Student: I have two sequences to start from. The target is a 4-vinyl reductase 4VR domain-containing protein from Archaea: MESVRSYEMGYIALIAGLLDILEEANGVEVTEDMMYLNGRRRGEHIGKKLGADKDPHTAISEFITYVKPYFEIEVIKESNTRNGYVAQIHVNKCMIKEMCRNRGISIKNPLCRSTRGFIEGALAFMTGMQVAEYTSLVNWEKCQGSVEFKRKRDILGFLR
The binder is a 64-residue minibinder, and this is its starting sequence: MTIDQVREAYKQAIKDNGFSRSDFDIDADTMTEDDLIDIADDPDTPYAEAMLAGVLLLVLAIKN

Backbone model:
Amino acid sequence: MESVRSYEMGYIALIAGLLDILEEANGVEVTEDMMYLNGRRRGEHIGKKLGADKDPHTAISEFITYVKPYFEIEVIKESNTRNGYVAQIHVNKCMIKEMCRNRGISIKNPLCRSTRGFIEGALAFMTGMQVAEYTSLVNWEKCQGSVEFKRKRDILGFLR
Amino acid sequence: MTIDQVREAYKQAIKDNGFSRSDFDIDADTMTEDDLIDIADDPDTPYAEAMLAGVLLLVLAIKN
Repeated sequence: MESVRSYEMGYIALIAGLLDILEEANGVEVTEDMMYLNGRRRGEHIGKKLGADKDPHTAISEFITYVKPYFEIEVIKESNTRNGYVAQIHVNKCMIKEMCRNRGISIKNPLCRSTRGFIEGALAFMTGMQVAEYTSLVNWEKCQGSVEFKRKRDILGFLR
Repeated sequence: MTIDQVREAYKQAIKDNGFSRSDFDIDADTMTEDDLIDIADDPDTPYAEAMLAGVLLLVLAIKN
């Protein structure tokens, strides 16, 4: 049964319809920023639900489990870096893209900014690190990208 | 925008997308700003419903 997917796609379609109002009032670039912040607000609440003080590997694993009804995310490669951690990911199934395909909407739209905000907000809360998600490929079959975690620096730049 | 204007925009989006108002939990006739905040901030709200509440708050914030 795809009831969760169908239900969530209905909400996503409504959001897409309302974006025209935001774009008319504020322009496309501001609307993208608003969608990022809306997504980040949600991500921070989900991060609180999932819990703080986690290493990046654990945070990614729990986040992927939580979002599975909406996004199927596969970790391809993980590595420690000097000041943090990097994960290479594939998004193999995305309910936003499925809605866009079903309704003839461009794959390039502000809704993906809300997804970036969501990922960054949740993982930043869970790890206490600065988190940036970068998308390297978007097509109808999959999205590819990376999630970079960096330790925060104090005012004087000393490492903790 | 006023809350009444946002309610009308929401009703229109439902209609334009071929949905029924009963398909959605956010009540287009009675929703308030506080209702939307509660929905958007509750971690138990389903993902896309919380996102919709957030977008309605963004629409409410539009200056006329």
Where on the target does the binder sit?

Tutor: Mostly on helices. One stretch of the site is largely greasy, with target residues such as L14, I15, L18, I21 and L22. Beside it is a basic patch: R41, R42, H45 and K49. Y70, F71, M95 and F118 form another pocket, and R103 lies near the binder's first helix. The binder lays its third helix along the greasy stretch, and its acidic D41 and D44 face the basic patch. The structures are modelled and the verdicts rest on predicted interface quality, so no experiment backs either. Each candidate changes the best design so far.

Student: Can you please tell me, is the F19M variant better, worse, or the same as the starting design for binding the target?

Tutor: The same, by prediction, so F19 stays. It sits in a binder loop and packs on target G10 and A13, while M19 keeps only G10. Both side chains are large and hydrophobic, which may be why the swap is tolerated.

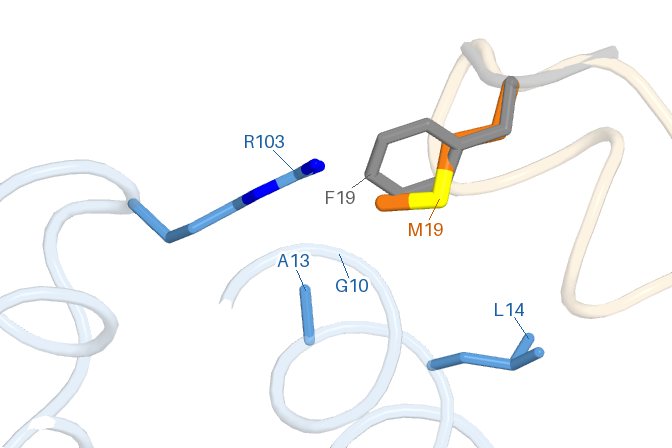
F19M in close-up, with the old side chain gray, the new one orange and target residues G10, A13, L14 and R103 blue. Only one of the repeated predictions is pictured each time, with dashes for its possible hydrogen bonds; the text follows the consensus of the predictions, so the two can differ.

Student: My supervisor asked me to check the next candidate, D25E with A48G. Is it a better binder than the best design so far?

Tutor: Yes, it's the better binder by prediction, and both mutations are carried forward. In the loop, D25 hydrogen-bonds target Y7, and its backbone bonds Y11; E25 keeps only the backbone bond. On helix 3, A48 packs on target E8, Y11 and I12, while G48 keeps just its backbone bond to E8. The listed contacts shrink, so they don't explain the gain, and the pair can't be separated here.

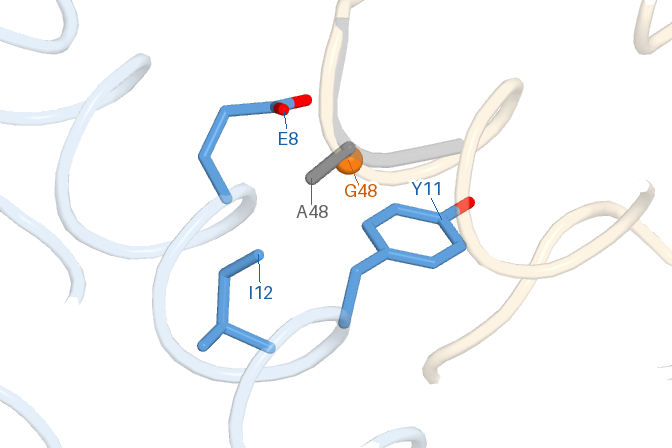
A48G in close-up, with target residues E8, Y11 and I12.

Student: Consider I14V. Does it raise, lower, or preserve binding to the target?

Tutor: It is predicted to preserve it, so I14 stays. This helix 1 residue packs on target L14, and V14 does too. Valine is slightly smaller but just as greasy, which probably suffices here. Binder N17 also picks up packing on target A13 and R103, with no visible benefit.

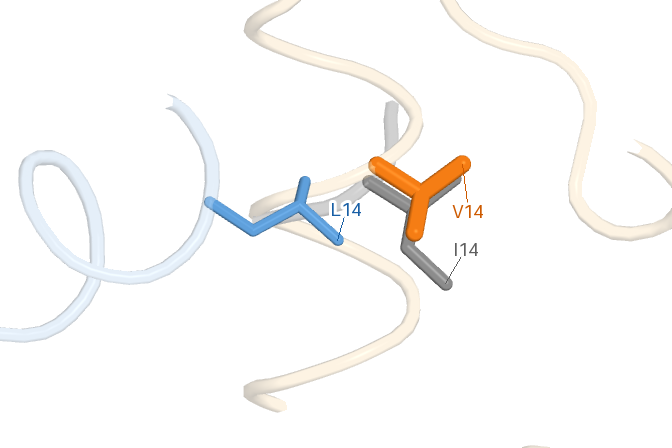
I14V in close-up, with target residue L14.

Student: I'd welcome your opinion on whether P43Q with M51D pushes the affinity of the binder up or down.

Tutor: Down, according to the prediction, so neither is kept. P43, in a loop, packs on target K49 and bonds R42 through its backbone; Q43 packs on H45 instead. On helix 3, M51 packs on target N38, G39 and R42 and has a backbone bond to N38. D51 makes only marginal contact there. A short, charged side chain probably replaces methionine's packing poorly, but the two mutations came together. Backbone bonds from binder E25 and A40 also disappear.

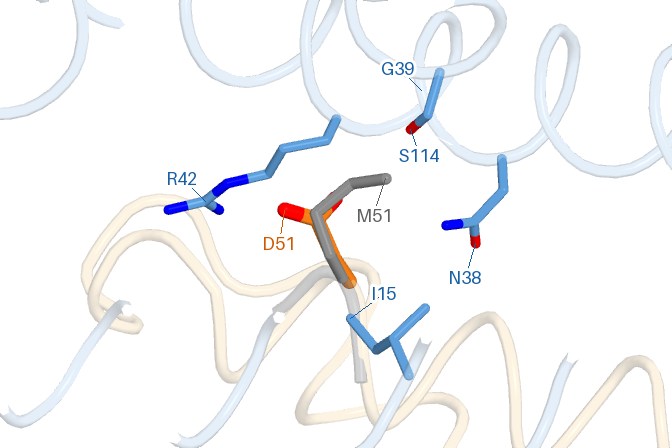
M51D in close-up, with target residues I15, N38, G39, R42 and S114.

Student: Is the D41E variant better, worse, or the same as the best design so far?

Tutor: The same, as far as the prediction can tell, and D41 remains. At the end of helix 2, D41 forms a salt bridge with target R41 and hydrogen bonds with H45, and packs on H45. E41 shows only the packing. Its negative charge still suits this basic patch, which may be why losing those contacts costs nothing visible.

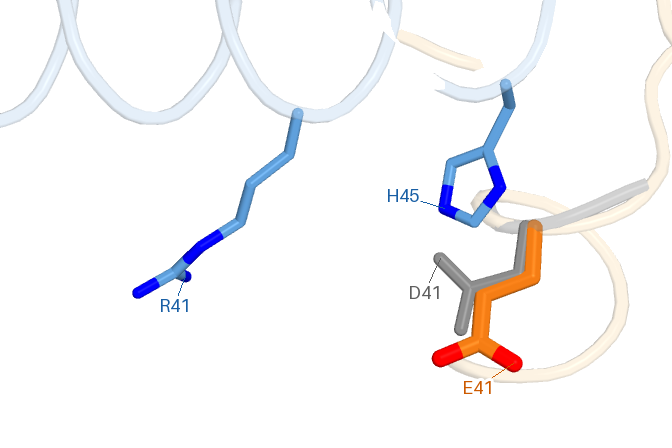
D41E in close-up, with target residues R41 and H45.

Student: Next for my supervisor is E25D with D42N. Is this version a better binder than the best design so far?

Tutor: No, they're predicted to be on par, so E25 and D42 stay. D25 keeps the backbone bond to target Y11, and N42 keeps the backbone bond to R42. Bonds made by the backbone need not depend on the side chain, which fits the result. This candidate also puts the original D25 back without a visible loss. That hints that A48G brought most of the earlier gain, though D42N changed at the same time.

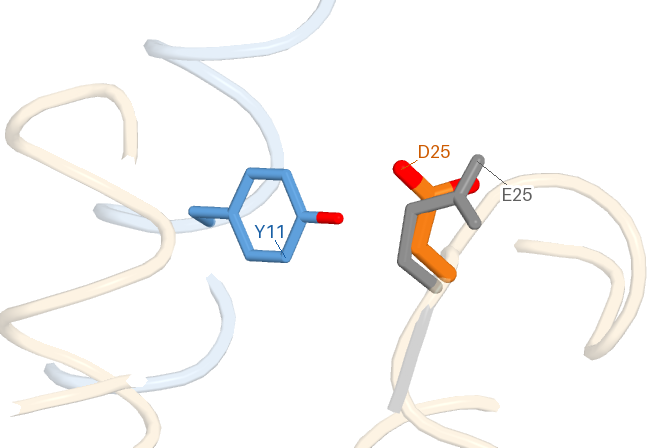
E25D in close-up, with target residue Y11.

Student: Consider D41L with G54D. Does the pair raise, lower, or preserve binding?

Tutor: It lowers it, the prediction says, and the best design is unchanged. L41 still packs on target H45 but loses the salt bridge with R41 and the bonds to H45. On helix 3, G54 hardly meets N38, whereas D54 packs on it and forms its own salt bridge with R41. Meanwhile binder M51 loses its backbone bond to N38 and its packing on N38 and G39. An uncharged leucine probably suits a basic patch less well, but D54 may share the blame.

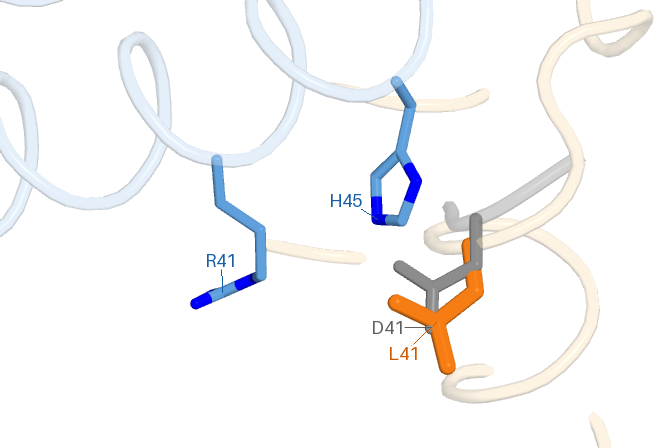
D41L in close-up, with target residues R41 and H45.

Student: Would I37V push the affinity up or down?

Tutor: Neither direction, it seems from the prediction, so I37 stays. This helix 2 residue only grazes target R41, and V37 does the same. With so little contact, trimming a greasy side chain slightly probably has little to change.

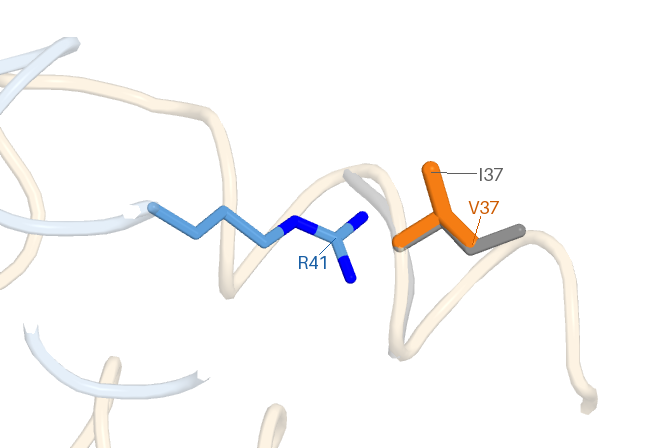
I37V in close-up, with target residue R41.

Student: And the D44N variant: better, worse, or the same?

Tutor: The same, in the model's estimate, and D44 is retained. From its loop, D44 forms a salt bridge with target K49, and N44 replaces that with a hydrogen bond. The charge goes but a polar partner for the lysine remains, which seems to be enough.

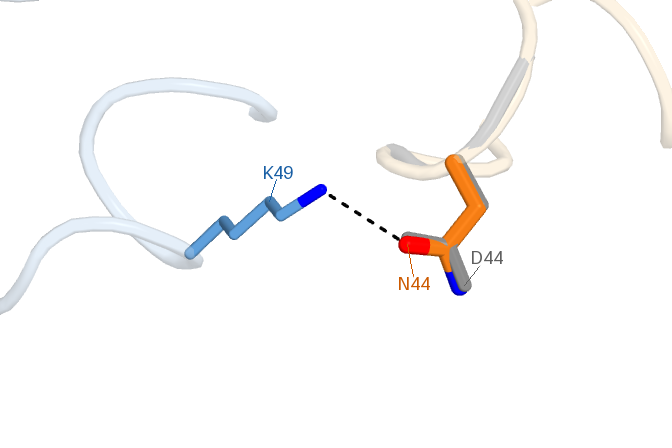
D44N in close-up, with target residue K49.

Student: I've also been asked to check Y10G. Is it a better binder than the best design so far?

Tutor: No, it's predicted to be a far poorer binder, so Y10 stays. On helix 1, Y10 packs on target L14, while G10 scarcely reaches L18. Glycine has no side chain to cover the greasy surface, the likely reason for the large drop. New contacts from binder N17, P46 and Y47 don't make up for it.

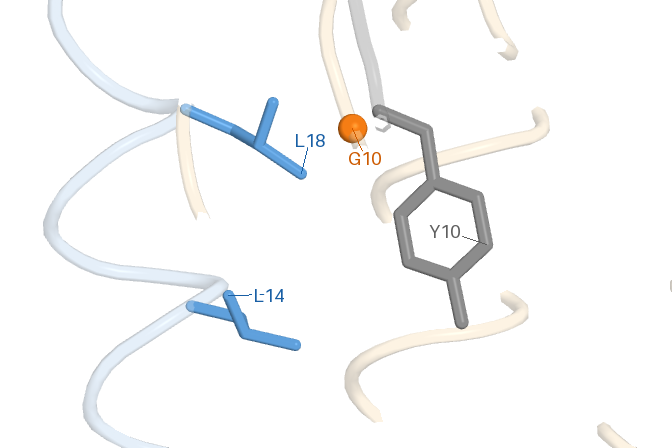
Y10G in close-up, with target residues L14 and L18.

Student: Consider N17M. Does it raise, lower, or preserve binding?

Tutor: The prediction has it raising binding, so M17 joins the best design so far. On helix 1, N17 hydrogen-bonds target R103 through both side chain and backbone. M17 keeps the backbone bond and packs on A13, G17 and R103. A longer, greasy side chain probably suits this mostly apolar spot better than a polar one.

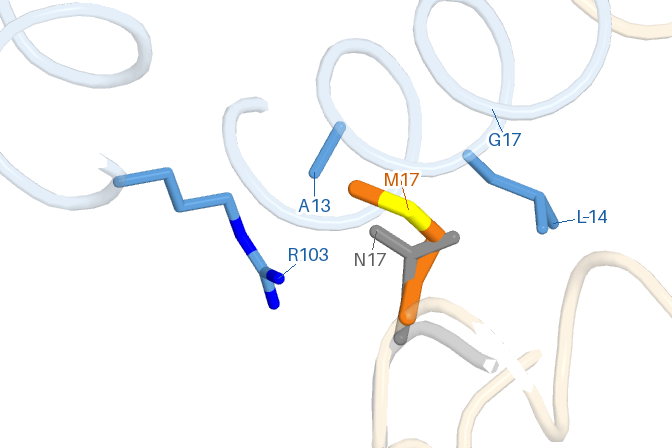
N17M in close-up, with target residues A13, L14, G17 and R103.

Student: Now L52F. Up or down?

Tutor: Up, by prediction, and F52 is kept as well. In the middle of helix 3, L52 packs on target Y11, L14 and I15; F52 holds all three and adds L18. The larger aromatic ring probably covers more of the greasy stretch. That comes despite lost packing by binder Y10, L56 and L58.

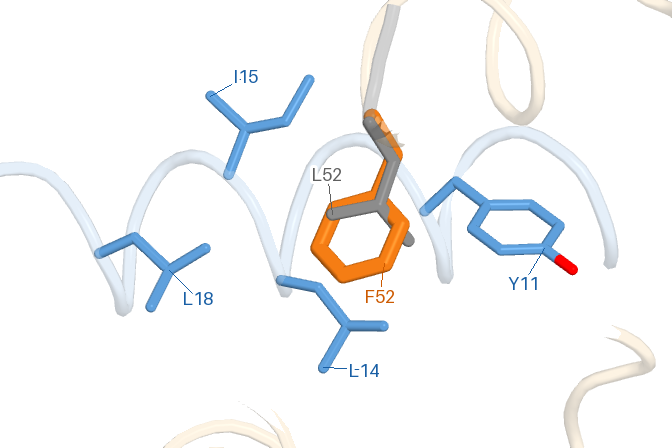
L52F in close-up, with target residues Y11, L14, I15 and L18.

Student: How does A9I with P43Y compare with this new best: better, worse, or the same?

Tutor: The same, on the prediction, so A9 and P43 stay. On helix 1, A9 sits just short of target L18 and I21; I9 packs on I21, but binder I62 loses that same contact. Y43 keeps P43's backbone bond to R42 and packing on K49, and adds H45. The extra bulk seems to bring no net gain, perhaps because one contact simply replaces another at I21.

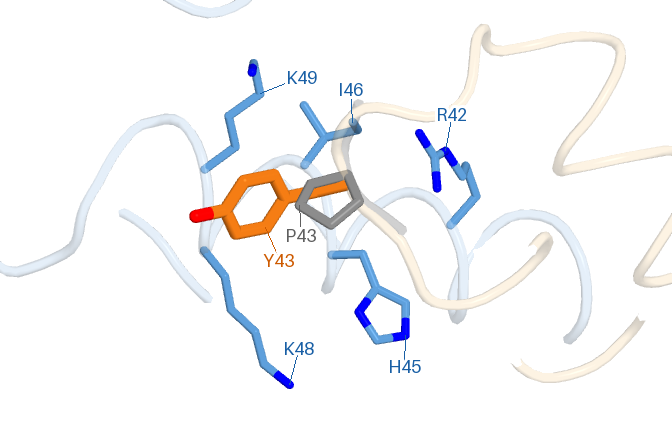
P43Y in close-up, with target residues R42, H45, I46, K48 and K49.

Student: Is M51I with G54I a better binder than the best design so far?

Tutor: No, it's a poorer one by prediction, so M51 and G54 stay. I51 still packs on target N38 and R42 and gains I15, but loses G39 and the backbone bond to N38. I54 packs on N38, where G54 hardly touches it. Binder M17 also loses its packing on A13 and G17. Bulky, branched isoleucines may fit this part of helix 3 poorly, but the pair can't be split.

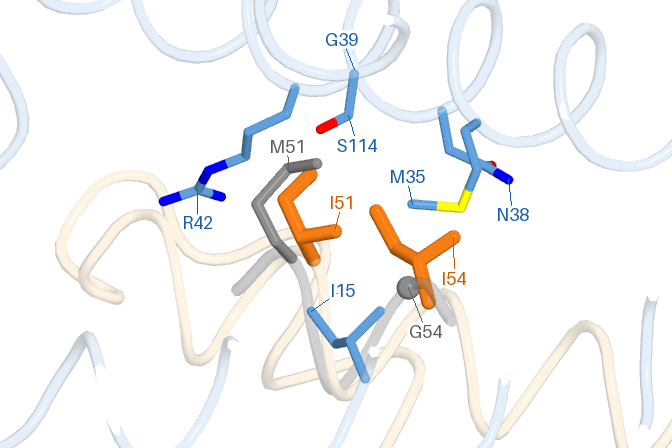
M51I and G54I in close-up, with target residues I15, M35, N38, G39, R42 and S114.

Student: Consider D23V with F52V. Does it raise, lower, or preserve binding?

Tutor: It's expected to lower it, so D23 and F52 remain. V52 keeps target Y11 and I15 but gives up L14 and L18. In the loop, D23 is barely in reach of Y7, while V23 gains a backbone bond to it. Valine is probably too small to cover what phenylalanine covers, though D23V could contribute.

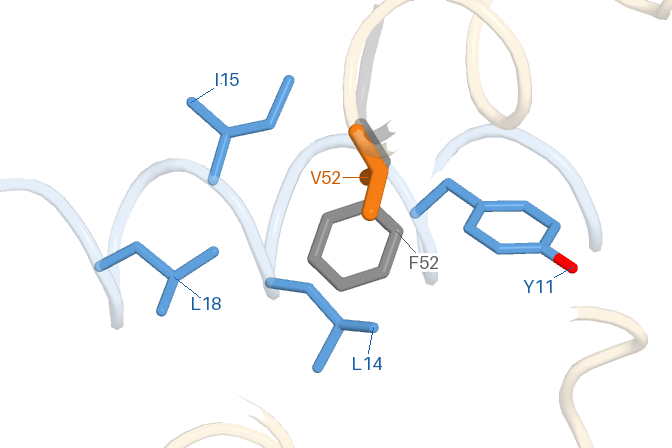
F52V in close-up, with target residues Y11, L14, I15 and L18.

Student: What does F24L do to the affinity, up or down?

Tutor: Down, the prediction suggests, and F24 stays. This loop residue packs on target G10, Y11 and L14, and L24 loses G10. Leucine is greasy too, so the smaller, non-aromatic side chain is the likely cause.

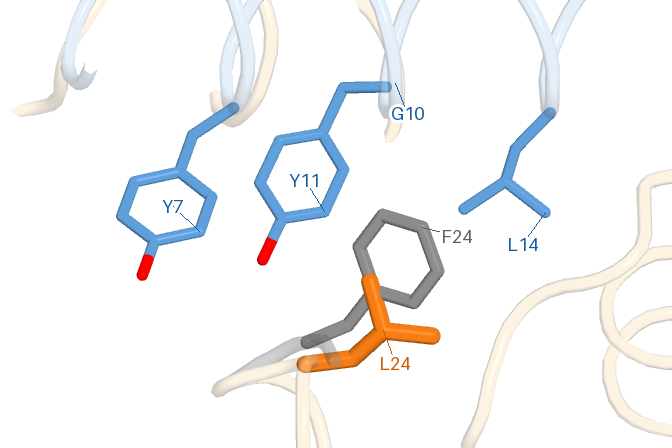
F24L in close-up, with target residues Y7, G10, Y11 and L14.

Student: Is the Y47W variant better, worse, or the same as the best design so far?

Tutor: The same, by prediction, so Y47 stays. At the start of helix 3, Y47 packs on target Y70, F71, M95 and F118. W47 keeps all but M95, adds I12 and I96, and retains the backbone bond to E8. Both are large aromatics, which probably explains the tie.

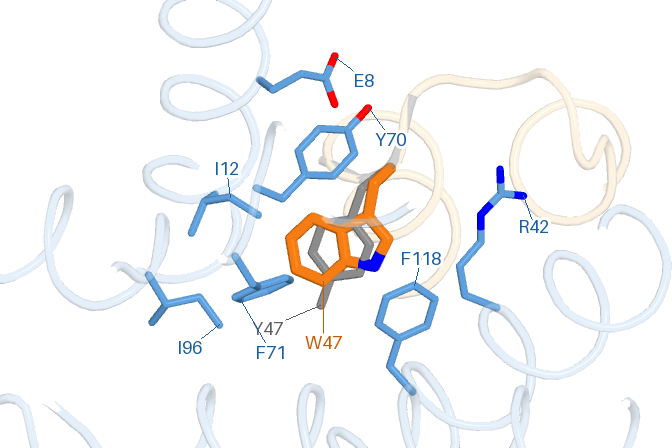
Y47W in close-up, with target residues E8, I12, Y70, F71, I96, R42 and F118.

Student: Which design stands at the end?

Tutor: The one carrying D25E, A48G, N17M and L52F, predicted to be far better than the start: MTIDQVREAYKQAIKDMGFSRSDFEIDADTMTEDDLIDIADDPDTPYGEAMFAGVLLLVLAIKN

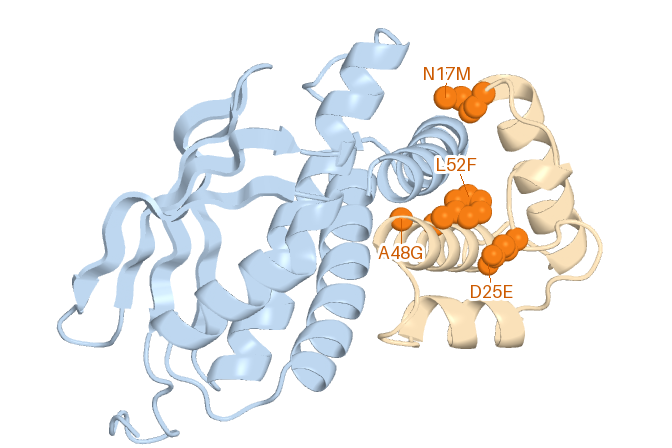
The whole final complex, with the target pale blue, the binder pale orange and the side chains that differ from the start shown as orange spheres.

Student: So what does this target want from a binder?

Tutor: The predictions favor large hydrophobic side chains over the greasy helices. At 52, phenylalanine beats leucine, and valine did worse, though alongside D23V. Position 24 prefers phenylalanine to leucine, 17 prefers methionine to asparagine, and 47 accepts tyrosine or tryptophan. Position 10 needs a real side chain: glycine there is the costliest change seen. Positions 14 and 19 are more forgiving, provided they stay hydrophobic.

Facing the basic patch, keep 41 acidic, as aspartate or glutamate; leucine did worse, but only together with G54D. Position 44 can be aspartate or asparagine. Keep M51, since aspartate and isoleucine both came with losses, each in a pair. Glycine at 48 looks favorable, though it arrived with D25E. Above all, avoid stripping away or shrinking the side chains that cover the greasy surface, and don't count contacts alone: some vanished at no predicted cost.